The target is an RNA-binding protein from Betaproteobacteria bacterium, possibly a single domain of it.

Target sequence: MKLWIGNIAPGTSDDEIKELLKKYSAQLECSTIEHVEGDGSRPAAMIEFSKGSTSALENLRLRLNGMYWKGRALVCSTMRF

Starting minibinder sequence: GLSVAEIFRKIYELLKKLFGGKLSKQFDKMIRAYIEEAEKGRFSPEEIANAVNIFRYYDPGGSVKDPEERRRLYRELRELFRELERFAQ

All structures and binding outcomes here are computed predictions, not measurements.

The first variant edits the binder with Q26A and P60Q. In helix 2, Q26 packs against target E34 and M46, while P60 in helix 3 only grazes target G38 and D39. Predicted affinity stands level with that of the starting design, which remains the current lead. A26 keeps E34 but loses M46, and Q60 brushes target R42. The contact with M46 seems dispensable here.

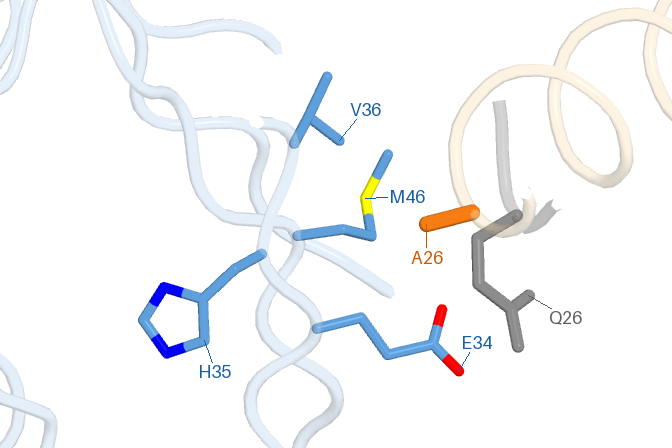
Q26A near target E34, V36 and M46, with the old side chain gray, the new one orange and target residues blue. Each close-up shows one of several predicted models, with close polar atoms joined by dashes; the text counts only contacts that most of the models share.

Q26P comes with E47D, which shortens a helix 3 glutamate that packs and forms a salt bridge with target R80. With these edits, the complex is expected to be about as stable as before, and the current lead stays. P26 touches target E34 without reaching M46. D47 loses the packing but keeps the salt bridge, which may suffice in this setting.

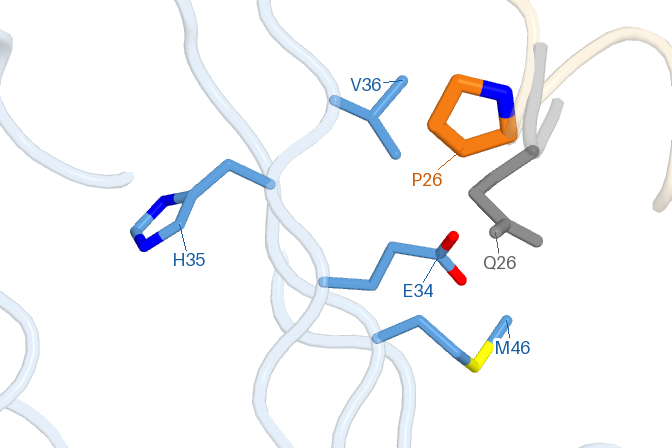
Q26P beside target E34, V36 and M46.

F19L replaces a helix 1 ring that skims target G38, and A33V enlarges a helix 2 residue resting on target F81. The predicted affinity roughly equals that of the current lead, so neither is kept. L19 and V33 make much the same contacts as their predecessors, as might be expected of such conservative hydrophobic swaps.

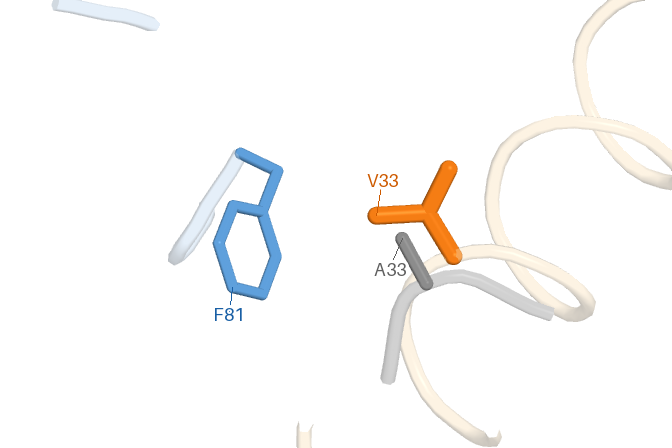
A33V beside target F81.

F27L and Y58H alter aromatic residues: F27 in helix 2 lies on target W4 and V36, and Y58 in helix 3 on target V36 and G38. The prediction is that binding is flat, and the current lead stays. L27 has no consistent contact, and H58 scarcely reaches V36. Binder Q26 now meets V36, but the contacts do not really explain why these losses are tolerated.

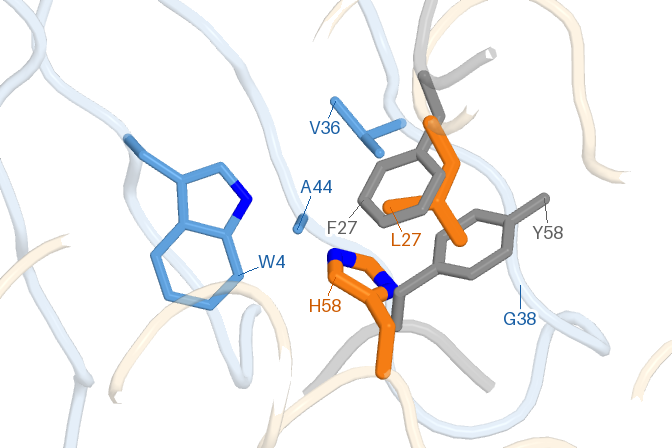
Y58H and F27L with target W4, V36, G38 and A44.

Y57L and P60I put aliphatic side chains into helix 3, where Y57 packs against target R42 and V75 and P60 sits at the edge of the target's G38–D39 loop. The pair is predicted to weaken binding and is dropped. The model finds no reliable placement for this binder, so the cause cannot be read from contacts.

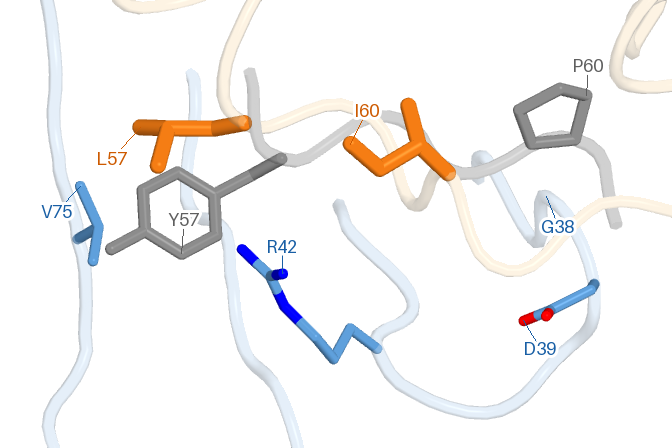
Y57L and P60I with target G38, D39, R42 and V75.

Y57D makes the same tyrosine, next to target R42 and V75, an acid. It comes with S63T, in a binder loop with no steady hold on the target. Carrying both, the design is predicted to be a far stronger binder, and it becomes the current lead. D57 forms a salt bridge and a backbone hydrogen bond with R42, hydrogen-bonds to target W4, and packs on W4 and V75. T63 makes no steady contact. The likely source of the gain is a carboxylate that suits both the arginine's charge and the tryptophan's NH, though the edits are not separated.

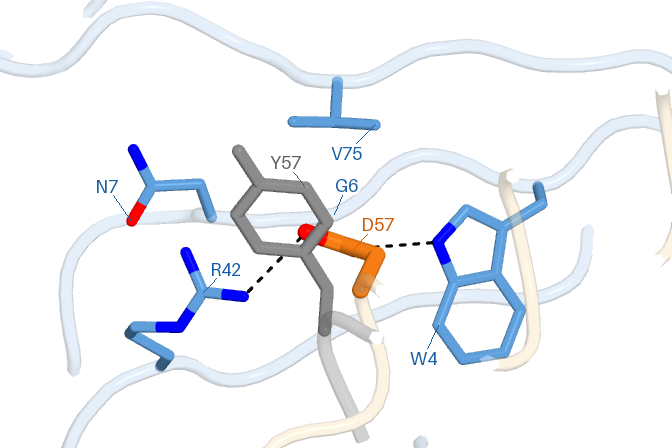
Y57D among target W4, N7, R42 and V75.

F27Y adds a hydroxyl to the ring packed on target W4. R42H alters the binder's own R42, a loop residue whose backbone hydrogen-bonds to target R80. Predicted affinity stands far below that of the current lead, and both edits are discarded. Y27 touches W4 and target V36, and H42 retains the backbone bond. Burying a hydroxyl could be costly, but the contacts show no clear cause.

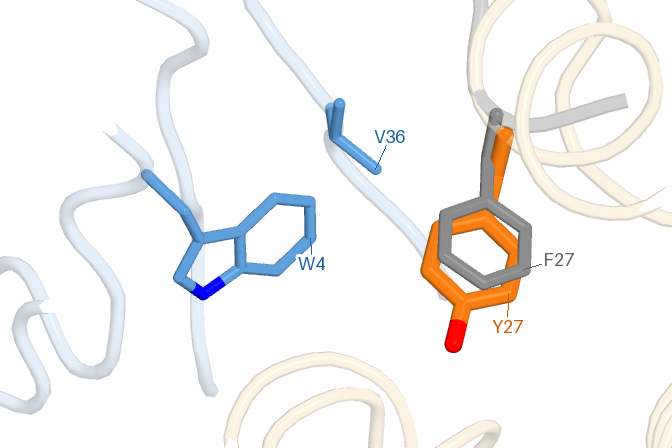
F27Y beside target W4 and V36.

N53V joins P60Q in helix 3, where N53 now hardly meets target S77 and P60 hardly meets target D39. With this pair, the complex is expected to be more stable, and the variant becomes the current lead. V53 packs against S77, Q60 against target R42, and binder T63 against D39. Closer packing at either edited position could account for the gain. P60Q made no evident difference alongside Q26A, but that was before D57 was present.

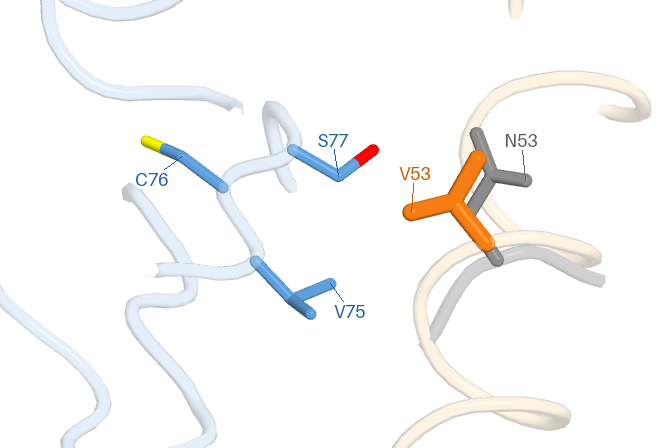
N53V beside target V75, C76 and S77.

Q26E places an acid where glutamine touches target E34 and M46. D57Y restores tyrosine in place of the aspartate that engages target W4, R42 and V75. The predicted affinity trails that of the current lead, which stays. Y57 packs broadly on target W4, G6, N7 and R42 and hydrogen-bonds to the backbone of the last two, yet has no salt bridge. E26 sits near the like charge of E34. Either the lost attraction or the added repulsion could outweigh the tyrosine's wider reach.

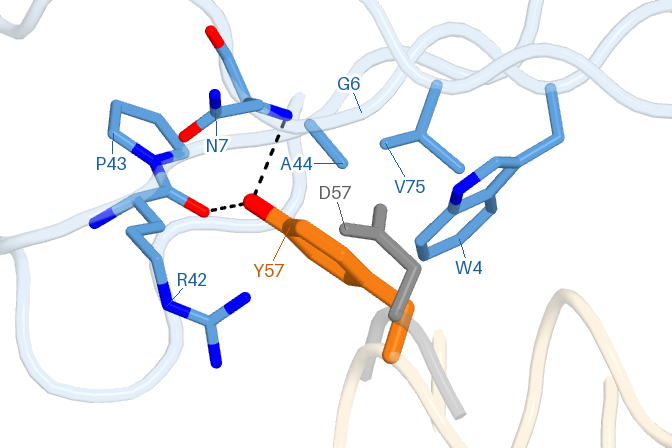
D57Y among target W4, G6, N7, R42 and V75.

F19Y changes the helix 1 ring, which now packs on target G38, and Y74L changes a helix 4 residue with no steady target contact. The prediction is that binding is up, making this the current lead. Y19 extends across target G38 and D39, and the backbone of binder G62 hydrogen-bonds to D39 as T63 lets go. The hydroxyl may suit this polar loop, although an indirect effect of L74 is also possible.

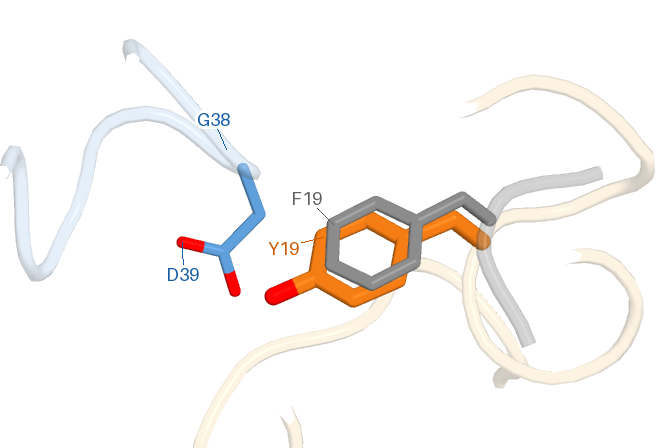
F19Y beside target G38 and D39.

Q26A returns with M30I, both in helix 2. Q26 contacts target E34 and M46, and M30 lies against target M46 and M79. Together they are predicted to weaken binding, and neither is kept. A26 loses M46, while I30 keeps both methionines. Elsewhere, binder Y19 loses target D39, and binder S24 loses its hydrogen bond to the backbone of target G38. Since Q26A was tolerated earlier, suspicion falls on the branched isoleucine, which may seat the helix differently.

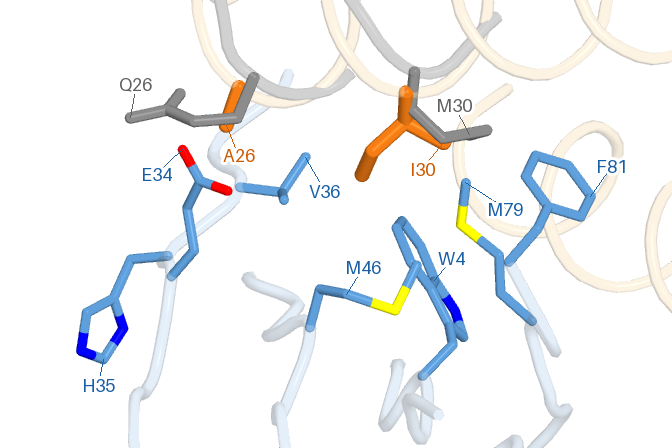
M30I and Q26A with target W4, E34, M46, M79 and F81.

E47M and I54G both fall in helix 3. E47 pairs with target R80, and I54 packs against target W4, S77 and M79. Carrying them, the design is predicted to be a far weaker binder than the current lead and is set aside. No dependable bound structure emerges. Methionine cannot form the salt bridge, and glycine removes a hydrophobic side chain while tending to loosen helices, so either could be responsible.

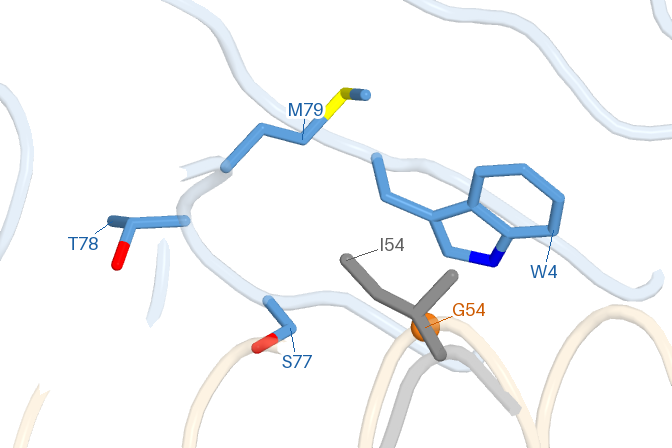
I54G laid onto the earlier design's pose, with target W4, S77, T78 and M79.

M30I, at the contact with target M46 and M79, is now paired with P45K, at a helix 3 position with no steady target contact. Predicted affinity stands far below that of the current lead, which stays. I30 again reaches both methionines, and K45 finds no stable partner. Binder Y19 and S24 lose their contacts with the target's G38–D39 loop. This echoes the previous I30 variant, though replacing the proline may add its own cost.

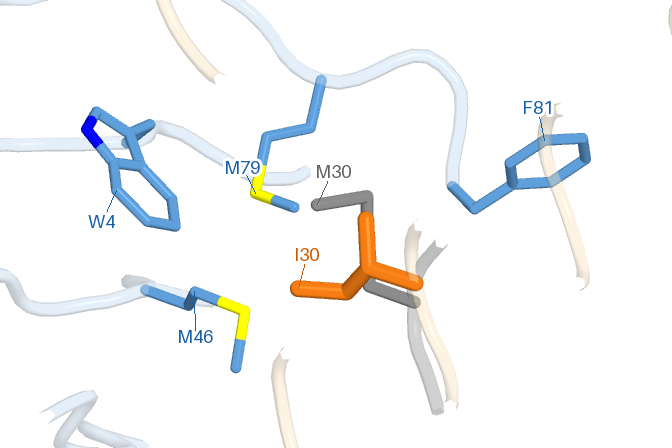
M30I with target W4, M46, M79 and F81.

F27Q removes the ring lying on target W4 and V36, and E47D shortens the partner of target R80. With both, the complex is expected to be far less stable, so they are dropped. Q27 leaves W4 and V36 for target G38, while D47 keeps the salt bridge without the packing. A polar amide probably suits the hydrophobic patch poorly. Still, L27 also lost these contacts and was tolerated in the starting design, so their value may depend on the rest of the binder.

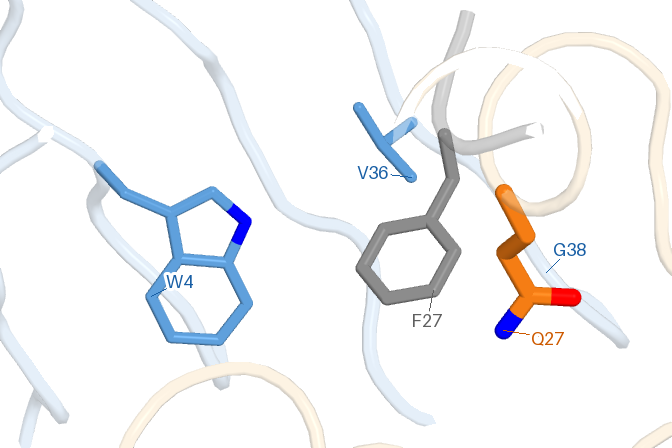
F27Q with target W4, V36 and G38.

M30I and E47D are combined, altering the contacts with target M46 and M79 and with target R80. The predicted affinity trails that of the current lead by a wide margin, and neither is kept. I30 adds target W4 to its partners, and D47 holds only the salt bridge. Binder Y19 and S24 again release the target's G38–D39 loop. That recurring loss suggests that I30 shifts the fit even while its own contacts survive.

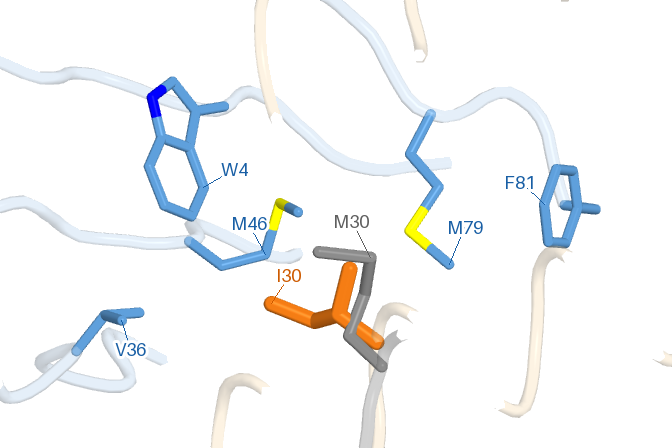
M30I with target W4, V36, M46 and M79.

Y58V shrinks the helix 3 residue covering target V36 and G38. G62A adds a methyl group to the loop glycine whose backbone bonds to target D39. The prediction is that binding is sharply down, and the current lead stays. V58 packs on target W4 instead, A62 loses the hydrogen bond, and binder Y19 and S24 also give up contacts with the target loop. Valine may be too short, or alanine may disfavor the backbone shape that glycine allows.

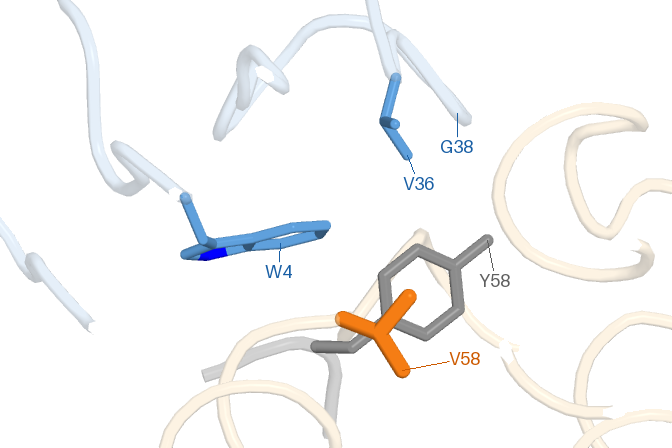
Y58V with target W4, V36 and G38.

M30L swaps the residue against target M46 and M79, and Q60W enlarges the one against target R42. The pair is predicted to weaken binding greatly and is discarded. L30 reaches only M79, W60 still packs on R42, and binder S24 loses its bond to target G38. Leucine may lack methionine's reach and flexibility, though the bulk of tryptophan could also matter.

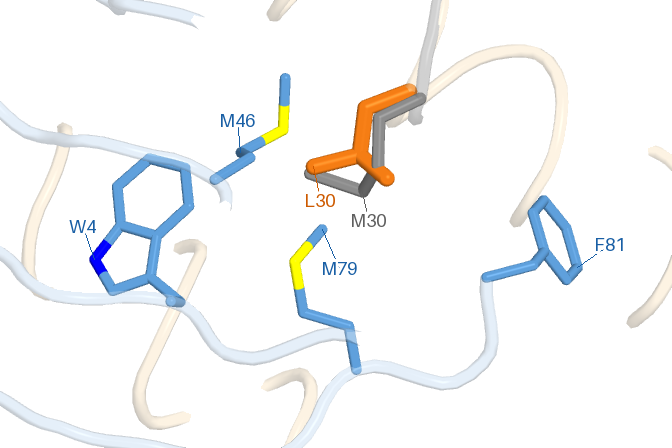
M30L with target W4, M46, M79 and F81.

E47L and Q60L put leucines in helix 3, replacing the glutamate paired with target R80 and the glutamine on target R42. Carrying them, the design is predicted to be a far weaker binder, and the current lead stays. Both leucines pack against their arginines, but the salt bridge from position 47 is gone. Target R80 also loses its salt bridge with binder E37, its packing with binder Y34 and its bond to the backbone of binder R42. E47 may help hold R80 in place for these neighbors.

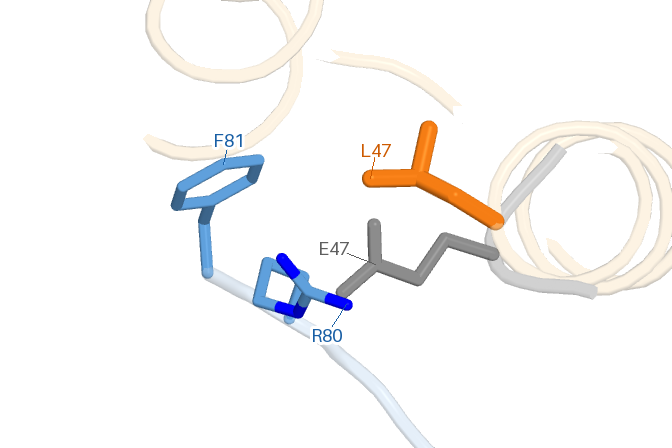
E47L beside target R80 and F81.

D57N neutralizes the aspartate engaging target W4, R42 and V75, while G62D puts an acid at the glycine bonded to target D39. Predicted affinity stands far below that of the current lead, and neither edit is kept. N57 retains the W4 hydrogen bond and V75 packing but loses R42, which pairs with binder D59 instead. D62 has no steady contact, and binder Y19 and S24 lose the target loop. The result fits a need for charge at 57, glycine at 62, or both.

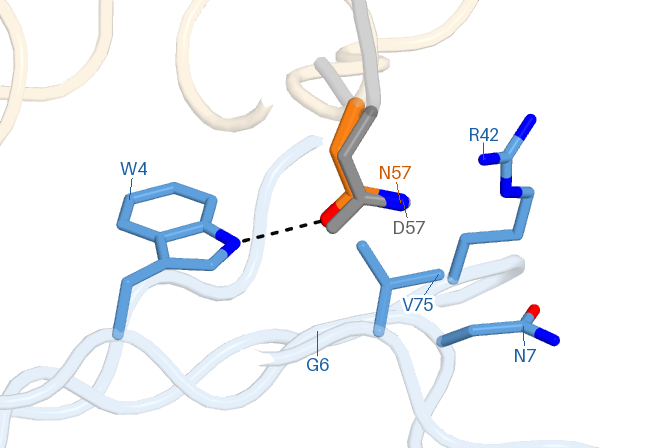
D57N among target W4, N7, R42 and V75.

The best design overall carries F19Y, N53V, Y57D, P60Q, S63T and Y74L. It is predicted to bind far better than the starting design, with a confidently modelled interface.

Final sequence: GLSVAEIFRKIYELLKKLYGGKLSKQFDKMIRAYIEEAEKGRFSPEEIANAVVIFRDYDQGGTVKDPEERRRLLRELRELFRELERFAQ

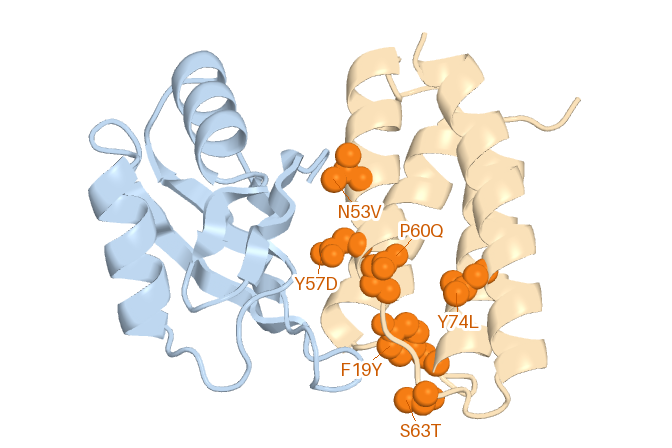
The whole final complex, with the target pale blue, the binder pale orange and side chains that differ from the start as orange spheres.

The predictions favor a binder that covers the target's exposed strands with hydrophobic side chains and meets its loop arginines with acids. On the strands, binder F27 and I54 cover target W4, binder V53 rests on target S77, and an unbranched methionine at 30 spans target M46 and M79. For target R42, they favor aspartate at 57, which also hydrogen-bonds to target W4, with glutamine at 60 alongside. For target R80, they favor glutamate at 47, supported by binder Y34 and E37. Around target V36, G38 and D39, they favor tyrosines at 19 and 58, serine at 24 and glycine at 62.

The edits to avoid are those seen in variants with weaker predicted binding: branched residues at 30, polar groups at 27, loss of the acid at 47 or 57, small residues at 54 or 58, a side chain at 62, and an acid at 26 facing target E34. Every variant paired its edits, so these preferences are inferred from patterns and none is established for a single position.